The target is thioredoxin from Cyanobacteriota, with this sequence: MSTVPYIKDSEFDSILTYEGPVVVDFTAPWCGPCRKISPLMEQLAEDYKDRVQVVKIDIDADKATAKKYTIRSIPAVLIFKGGELVENIVGVAPYEKFTAALEQQLQG

The starting antibody Fv, numbered sequentially along each chain, is: VH: QVQLVQSGAEVKKPGASVKVSCKASGYTFLGHNLNWMRQAPGQGLEWMGWINPELDKTKYADKFQGRVTFTLDTSISTAYMELSRLRSDDTAVYYCARTDNDSESFDYWGQGTLVTVSS VL: DVVMTQSPLSLPVTLGQPASISCRSSQSLDGDDSIDYLHWYLQKPGQSPQLLIYKVSNRASGVPDRFSGSGSGTDFTLKISRVEAEDVGVYYCMQNLKGIPTFGQGTKLEIK

Here is the predicted structure of the unmutated complex.
Amino acid sequence: MSTVPYIKDSEFDSILTYEGPVVVDFTAPWCGPCRKISPLMEQLAEDYKDRVQVVKIDIDADKATAKKYTIRSIPAVLIFKGGELVENIVGVAPYEKFTAALEQQLQG
Amino acid sequence: QVQLVQSGAEVKKPGASVKVSCKASGYTFLGHNLNWMRQAPGQGLEWMGWINPELDKTKYADKFQGRVTFTLDTSISTAYMELSRLRSDDTAVYYCARTDNDSESFDYWGQGTLVTVSS
Amino acid sequence: DVVMTQSPLSLPVTLGQPASISCRSSQSLDGDDSIDYLHWYLQKPGQSPQLLIYKVSNRASGVPDRFSGSGSGTDFTLKISRVEAEDVGVYYCMQNLKGIPTFGQGTKLEIK
Repeated sequence: MSTVPYIKDSEFDSILTYEGPVVVDFTAPWCGPCRKISPLMEQLAEDYKDRVQVVKIDIDADKATAKKYTIRSIPAVLIFKGGELVENIVGVAPYEKFTAALEQQLQG
Repeated sequence: QVQLVQSGAEVKKPGASVKVSCKASGYTFLGHNLNWMRQAPGQGLEWMGWINPELDKTKYADKFQGRVTFTLDTSISTAYMELSRLRSDDTAVYYCARTDNDSESFDYWGQGTLVTVSS
Repeated sequence: DVVMTQSPLSLPVTLGQPASISCRSSQSLDGDDSIDYLHWYLQKPGQSPQLLIYKVSNRASGVPDRFSGSGSGTDFTLKISRVEAEDVGVYYCMQNLKGIPTFGQGTKLEIK
């Protein structure tokens, strides 16, 4: 079982108040390529524990956030900081792409 | 090598139910979704739904909602499709197929199970 | 639901000649990463369908290079450069963009 929590659309604004980057994994139970992203999100959550928050949204169960950010296909990983979208990683990507994006947001 | 082996042909009367099995081997059963399709004689392929074994979640095509149930026995890597309240137009070959995690294609198919519904 | 329309539905071909099958979707199949989730299957007589082409143009393992796929958006094509006797069967396109796959009606390829 994944330790990265699923959130509902109603929890989204609250999660964005986190002080630090927030990584949002848009996924669904039917999505084969999402199975390649899920372990990377678990690893990211562990490697950046206490500095980054990682959550999932099931786009079939909670549709409003995906619609707000115009998510047309999954997997899609959006990174927020200070309540603002700062990175949009669409499709399957290597772990290093996610860590590079986070390190940029943790600088300064 | 990946294999999907289905149960044998069945003859049913209208109003009965049928349960078709699909035994998987050669891959991590929880790691791929399984799909069910059917094909009436001389007709095309019709998708019935999928099951995600890892999450134990299902999606049924609207046409079959309320008549079809997908279940699993993970201890023997086997999926089941049960179709109830059978009618003569449910006569078809029923297939299971695995979803490929890269492409969302159905990369391996079972051999098919003929279900005949007649009075 | 996304409707997939194939043409022709019946395709008699002389052995050794090329064949072409069209598949059209009622909605664009382009994803956010420009991936088109359009696949082709061949069902030989008396057999289960088998994956032939995935994601428009990628041949499945063991598929000869005389098979090729192309297209984008709503219009897709499967080509066979030189039809052989073993190519007889029904060809289906399928889309699976958002977890509800739909098939075309099928194209029956025959040698004549």

Every structure and outcome here reflects how a prediction model sees the interface, and none comes from an experiment.

The first mutant combines heavy-chain Glu54→Leu and Asp102→Glu, and is predicted to destabilize the complex severely. In the starting design, Glu54 in CDR-H2 forms a salt bridge with target Arg35, and Asp102 in CDR-H3 forms one with target Lys36. The mutant cannot be placed on the target with confidence. Leucine removes a charge, whereas glutamate only extends one, but the damage cannot be assigned to either mutation alone.

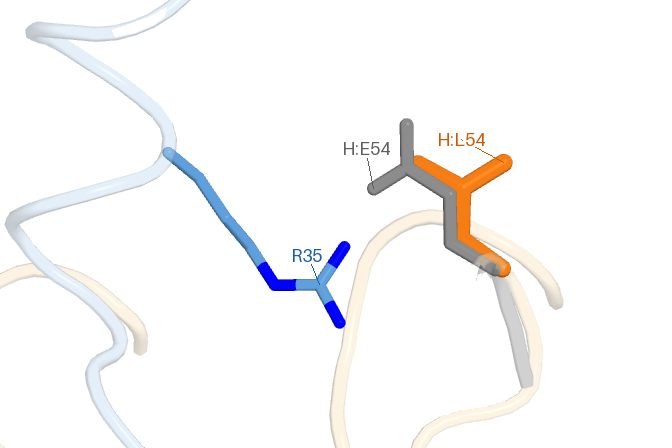
Heavy-chain Glu54→Leu overlaid on the earlier pose, with the old side chain gray, the new one orange and target Arg35 blue. Throughout, dashed lines are the polar contacts of just the one model drawn; the text goes by what most predictions agree on, which may be fewer bonds.

Light-chain Ile35→Arg, in CDR-L1, is predicted to be advantageous. Neither side chain holds a steady contact with the target in this comparison, and nearby light-chain Asp32 actually loses its contacts with target Arg72 and its backbone hydrogen bond to target Ser73. The contacts therefore do not explain the gain. This mutant becomes the best design so far, and the arginine is carried forward.

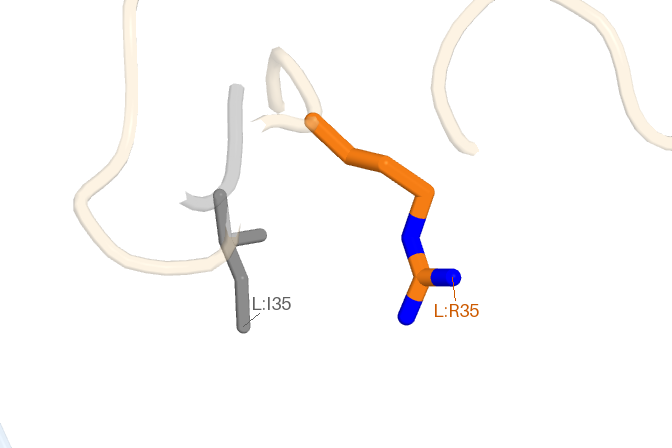
Light-chain Ile35→Arg, with no target residue near enough to be shown.

With light-chain Gly99→Asn, predicted binding is much weaker. This CDR-L3 glycine only grazes target Trp30, yet replacing it leaves no reliable binding pose. There may be no room for a side chain here, or the loop may need a backbone conformation that only glycine adopts easily.

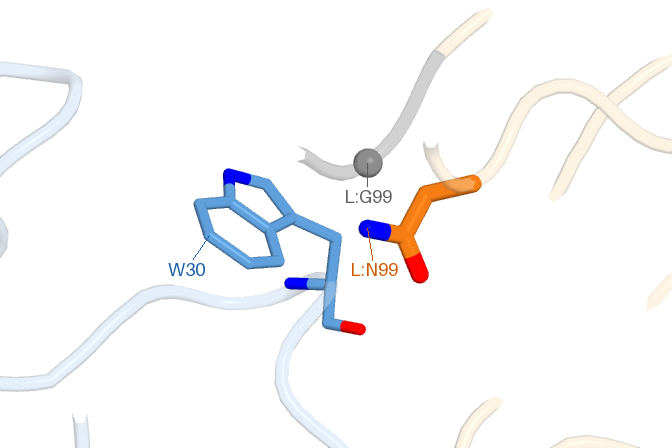
Light-chain Gly99→Asn beside target Trp30.

Heavy-chain Asn33→Thr, in CDR-H1, is predicted to be very damaging. The asparagine hydrogen-bonds to the backbone of target Pro29 and to target Arg35, while threonine keeps only the bond to Arg35. Its shorter side chain probably cannot span these partners as the amide does. Light-chain Asp32 gains packing and a salt bridge with target Arg72, and light-chain Arg35 bonds to the backbone of target Ile74, but these additions do not compensate.

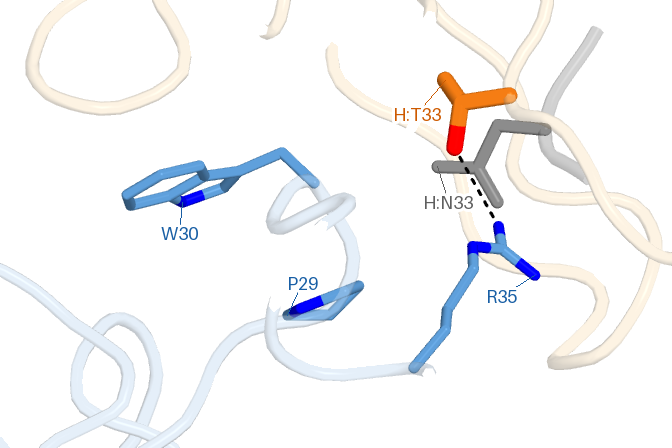
Heavy-chain Asn33→Thr with target Pro29, Trp30 and Arg35.

Pairing heavy-chain Glu54→Ala with heavy-chain Glu104→Leu is predicted to destabilize the complex. Alanine reduces the salt bridge with target Arg35 to a glancing contact. In CDR-H3, Glu104 rests against target Pro33, whereas leucine lies against target Trp30. Losing the charge pair is a plausible cause, although the change at position 104 could contribute too.

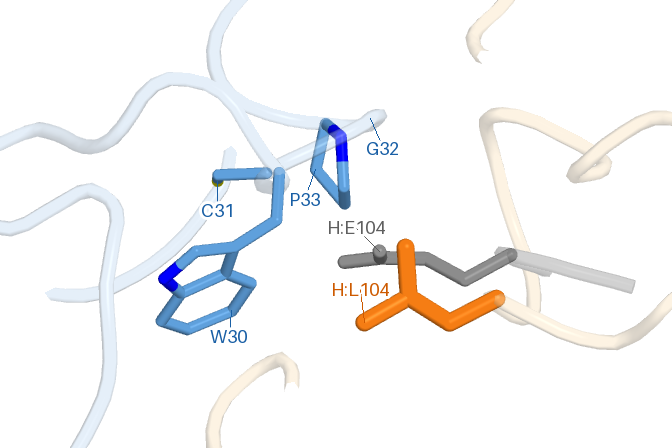
Heavy-chain Glu104→Leu near target Trp30, Cys31, Gly32 and Pro33.

Predicted binding is far weaker for heavy-chain Asn33→Tyr. Where asparagine links the target's Pro29 backbone and Arg35, tyrosine yields no dependable arrangement of the complex. The ring is probably too bulky for the space. Taken with the threonine result, this suggests that being polar is not enough, and that the position needs the size and geometry of asparagine.

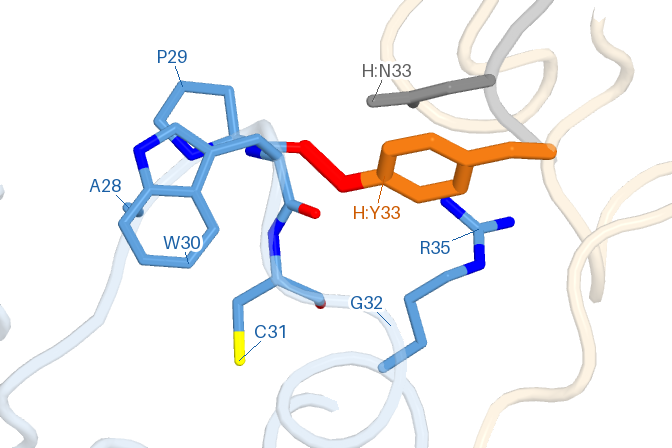
Heavy-chain Asn33→Tyr alongside target Ala28 through Gly32 and Arg35.

Heavy-chain Leu30→Gln is predicted to be tolerated, with no clear gain or loss. This CDR-H1 residue hydrogen-bonds to target Arg35 through its backbone, and glutamine does the same, which is presumably why the swap matters little. Light-chain Asp32 also regains contact with target Arg72. The best design so far keeps its leucine.

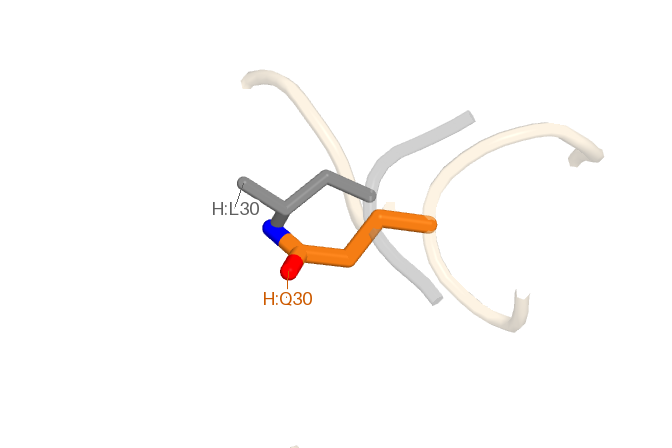
Heavy-chain Leu30→Gln, with no target residue close enough to draw.

Heavy-chain Trp50→Tyr leaves predicted binding about the same. The CDR-H2 tryptophan lies against target Pro29 and Trp30, and tyrosine covers the same residues, while light-chain Asp32 picks up packing against target Arg72. A smaller aromatic face seems sufficient for this nonpolar patch, but it offers no advantage and is not adopted.

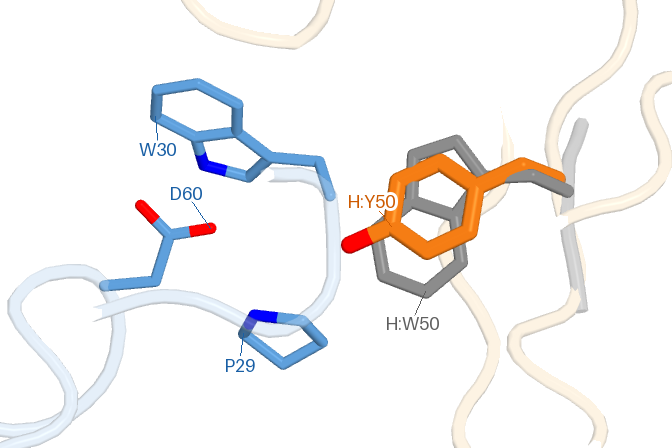
Heavy-chain Trp50→Tyr with target Pro29, Trp30 and Asp60.

In CDR-H3, heavy-chain Asn101→Thr is predicted to be damaging. Asparagine sits against target Gly32 and Arg35, whereas threonine touches only Gly32. The shorter, branched side chain apparently falls short of the arginine, around which much of the heavy chain is gathered.

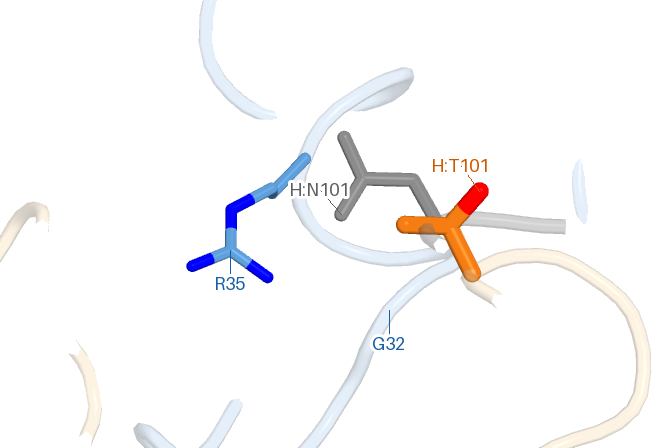
Heavy-chain Asn101→Thr next to target Gly32 and Arg35.

The light-chain Asp32→Gly mutant is predicted to bind about as well as the best design so far. Here the CDR-L1 aspartate touches and hydrogen-bonds to target Ser73, and glycine makes no lasting contact. That interaction seems to be worth little, perhaps because water can satisfy the same groups. The aspartate stays.

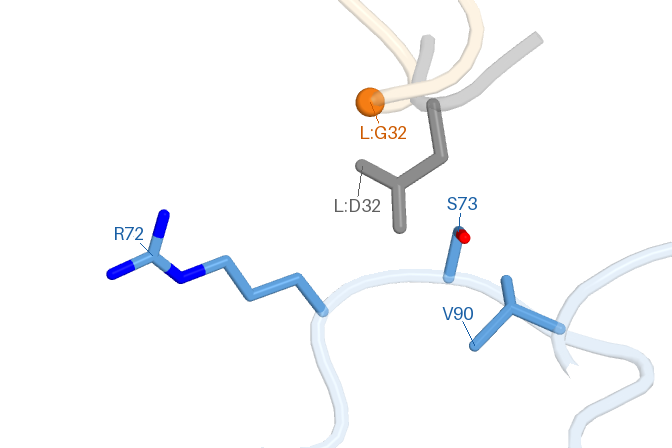
Light-chain Asp32→Gly near target Arg72, Ser73 and Val90.

Heavy-chain His32→Tyr together with light-chain Gly99→Ser is predicted to destabilize the complex greatly. The CDR-H1 histidine only brushes target Arg35, as the glycine does target Trp30, and the mutant has no convincing docked position. Either mutation could be responsible. Still, the result resembles that of Gly99→Asn and fits the idea that light-chain position 99 accommodates side chains poorly.

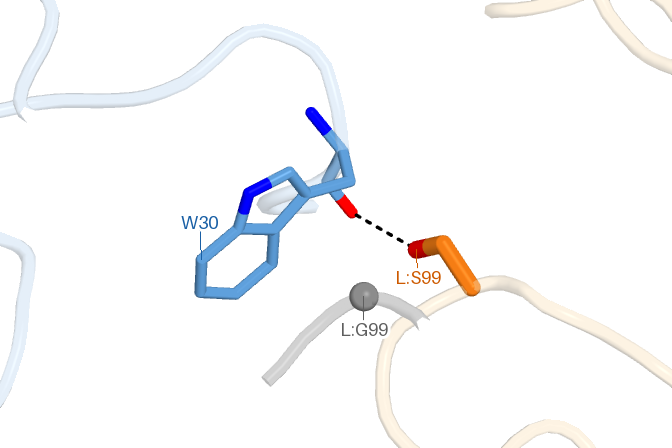
Light-chain Gly99→Ser beside target Trp30.

Light-chain Asp33→Tyr is predicted to stabilize the complex greatly. The CDR-L1 aspartate has no steady partner, but tyrosine settles against target Ile59, Arg72, Ser73 and Ile74 and hydrogen-bonds to the backbone of target Ile71. Its own backbone pairs with that of target Arg72, against which light-chain Asp32 now packs as well.

The likely explanation is that an aromatic ring can cover the isoleucines, where burying a carboxylate would be costly, while the hydroxyl can satisfy an exposed backbone group. This mutant becomes the best design so far, carrying light-chain Tyr33 and Arg35.

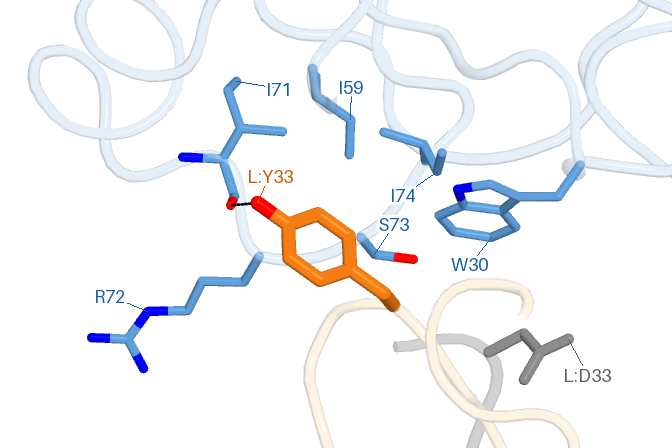
Light-chain Asp33→Tyr, with the old binder overlaid on the new pose, among target Trp30, Ile59 and Ile71 through Ile74.

With light-chain Tyr37→Ser and Pro101→Ala together, predicted binding is stronger. Tyr37 in CDR-L1 only skims target Pro33, and serine has no consistent contact; neither does proline or alanine at position 101 in CDR-L3. Direct contacts do not account for the improvement. The loops may settle more comfortably, but neither mutation can be credited separately. Both are carried into the best design so far.

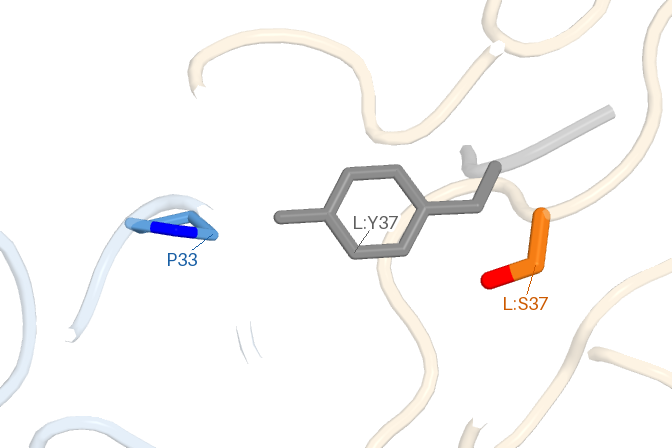
Light-chain Tyr37→Ser near target Pro33.

On this new background, heavy-chain Trp50→Tyr is again predicted to be tolerated without benefit. This time tyrosine keeps the contact with target Trp30 but loses the one with target Pro29, while light-chain Tyr33 also reaches Trp30. Either aromatic residue appears adequate, and tryptophan is retained.

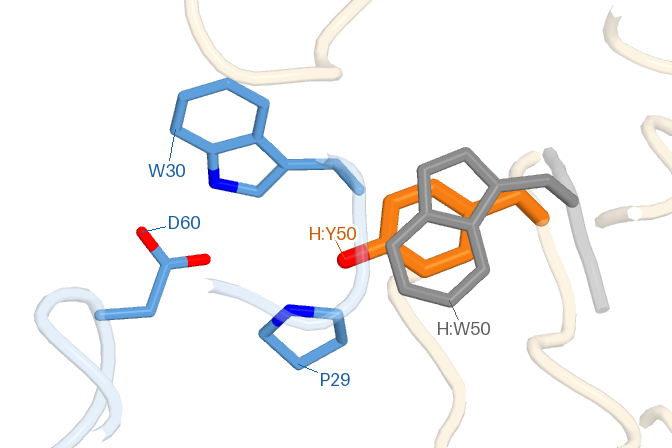
Heavy-chain Trp50→Tyr beside target Pro29, Trp30 and Asp60.

Light-chain Asp32→Gly is also repeated, and is now predicted to be damaging. In the best design so far, the aspartate lies against target Arg72 and forms a salt bridge with it, whereas glycine hardly reaches it. Light-chain Tyr33 trades its hydrogen bonds to target Ile71 and Arg72 for bonds to Ser73 and Ile74, and light-chain Lys98 loses contact with target Trp30. The earlier neutral result probably fails to carry over because the aspartate has since acquired a charged partner, and may help hold the tyrosine in register.

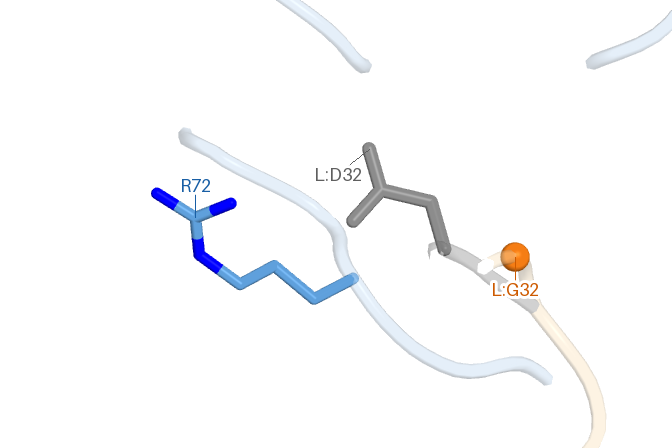
Light-chain Asp32→Gly next to target Arg72.

For light-chain Tyr33→Ile, predicted binding is weaker. Isoleucine preserves the backbone pairing with target Arg72 and the packing against target Ile59, Arg72 and Ile74, and adds contact with target Trp30. However, it no longer lies against target Ile71 and Ser73, and the hydrogen bond to the Ile71 backbone is gone. Hydrophobic bulk thus seems to supply only part of what tyrosine offers with its longer reach and polar tip.

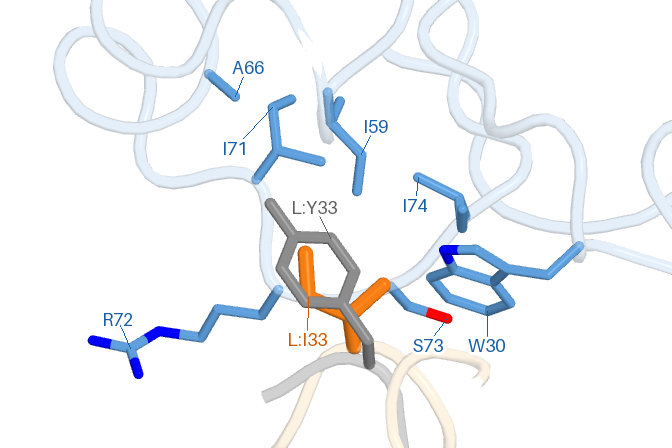
Light-chain Tyr33→Ile among target Trp30, Ile59, Ala66 and Ile71 through Ile74.

Combining light-chain Asp32→Gly with light-chain Ser34→Thr is predicted to destabilize the complex. The salt bridge to target Arg72 disappears, and threonine, replacing a serine with no steady contact, merely brushes target Trp30 and Ile74. Light-chain Tyr33 again loses its bonds to target Ile71 and Arg72, and light-chain Lys98 leaves target Trp30. New contacts from Tyr33 to target Trp30 and Ser73, and from heavy-chain Glu104 to target Cys31, do not make up the difference. The pattern resembles Asp32→Gly alone, suggesting that threonine provides no rescue.

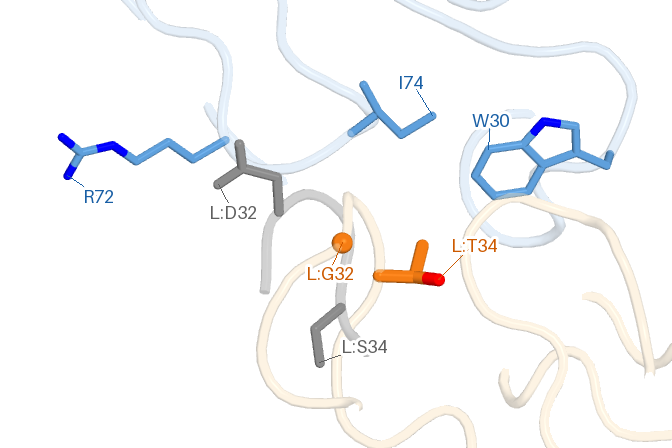
Light-chain Asp32→Gly and Ser34→Thr with target Trp30, Arg72 and Ile74.

The best design overall carries light-chain Asp33→Tyr, Ile35→Arg, Tyr37→Ser and Pro101→Ala, with the heavy chain unchanged, and its predicted binding is much stronger than that of the start. Its sequence is: VH: QVQLVQSGAEVKKPGASVKVSCKASGYTFLGHNLNWMRQAPGQGLEWMGWINPELDKTKYADKFQGRVTFTLDTSISTAYMELSRLRSDDTAVYYCARTDNDSESFDYWGQGTLVTVSS VL: DVVMTQSPLSLPVTLGQPASISCRSSQSLDGDYSRDSLHWYLQKPGQSPQLLIYKVSNRASGVPDRFSGSGSGTDFTLKISRVEAEDVGVYYCMQNLKGIATFGQGTKLEIK

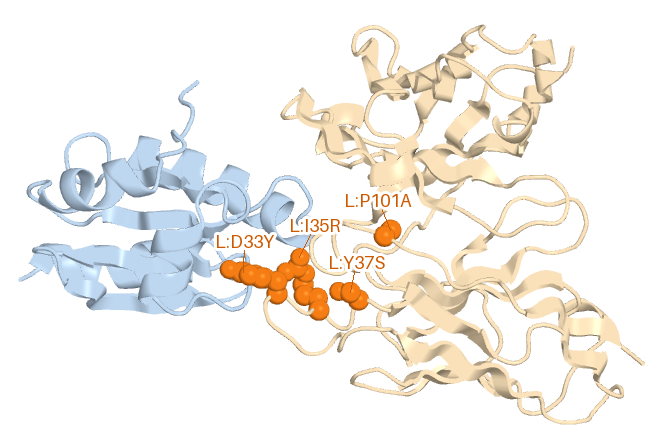
The whole final complex, with the target pale blue, the binder pale orange and the side chains that differ from the start as orange spheres.

Against this thioredoxin, the predictions favor a heavy chain that meets the stretch from target Pro29 to Lys36 with closely fitted polar groups. Heavy-chain Asn33 and Asn52 link the target's Pro29 backbone to its Arg35, heavy-chain Asn101 lies against that same arginine, and heavy-chain Glu54 and Asp102 supply negative charges for target Arg35 and Lys36. Heavy-chain Glu104 covers target Gly32 and Pro33. Either tryptophan or tyrosine serves at heavy-chain position 50 against target Trp30, and heavy-chain position 30 accepts leucine or glutamine.

On the light chain, the predictions most clearly favor tyrosine at position 33, where it combines packing against target Ile59 and Ile71 through Ile74 with hydrogen bonds to the target's backbone. Beside that tyrosine, they favor aspartate at position 32 to pair with target Arg72. They also prefer light-chain Arg35, which in the final complex touches target Pro33 and bonds to the backbone of target Ile74, and the small light-chain residues Ser37 and Ala101 taken together.

The changes to avoid, by the same predictions, are shortening or enlarging heavy-chain Asn33, shortening heavy-chain Asn101, and replacing light-chain Tyr33 with an acidic or purely aliphatic residue. Light-chain Gly99 is best left without a side chain. Removing the charge from heavy-chain Glu54 also looks unwise, although that evidence comes only from paired mutations.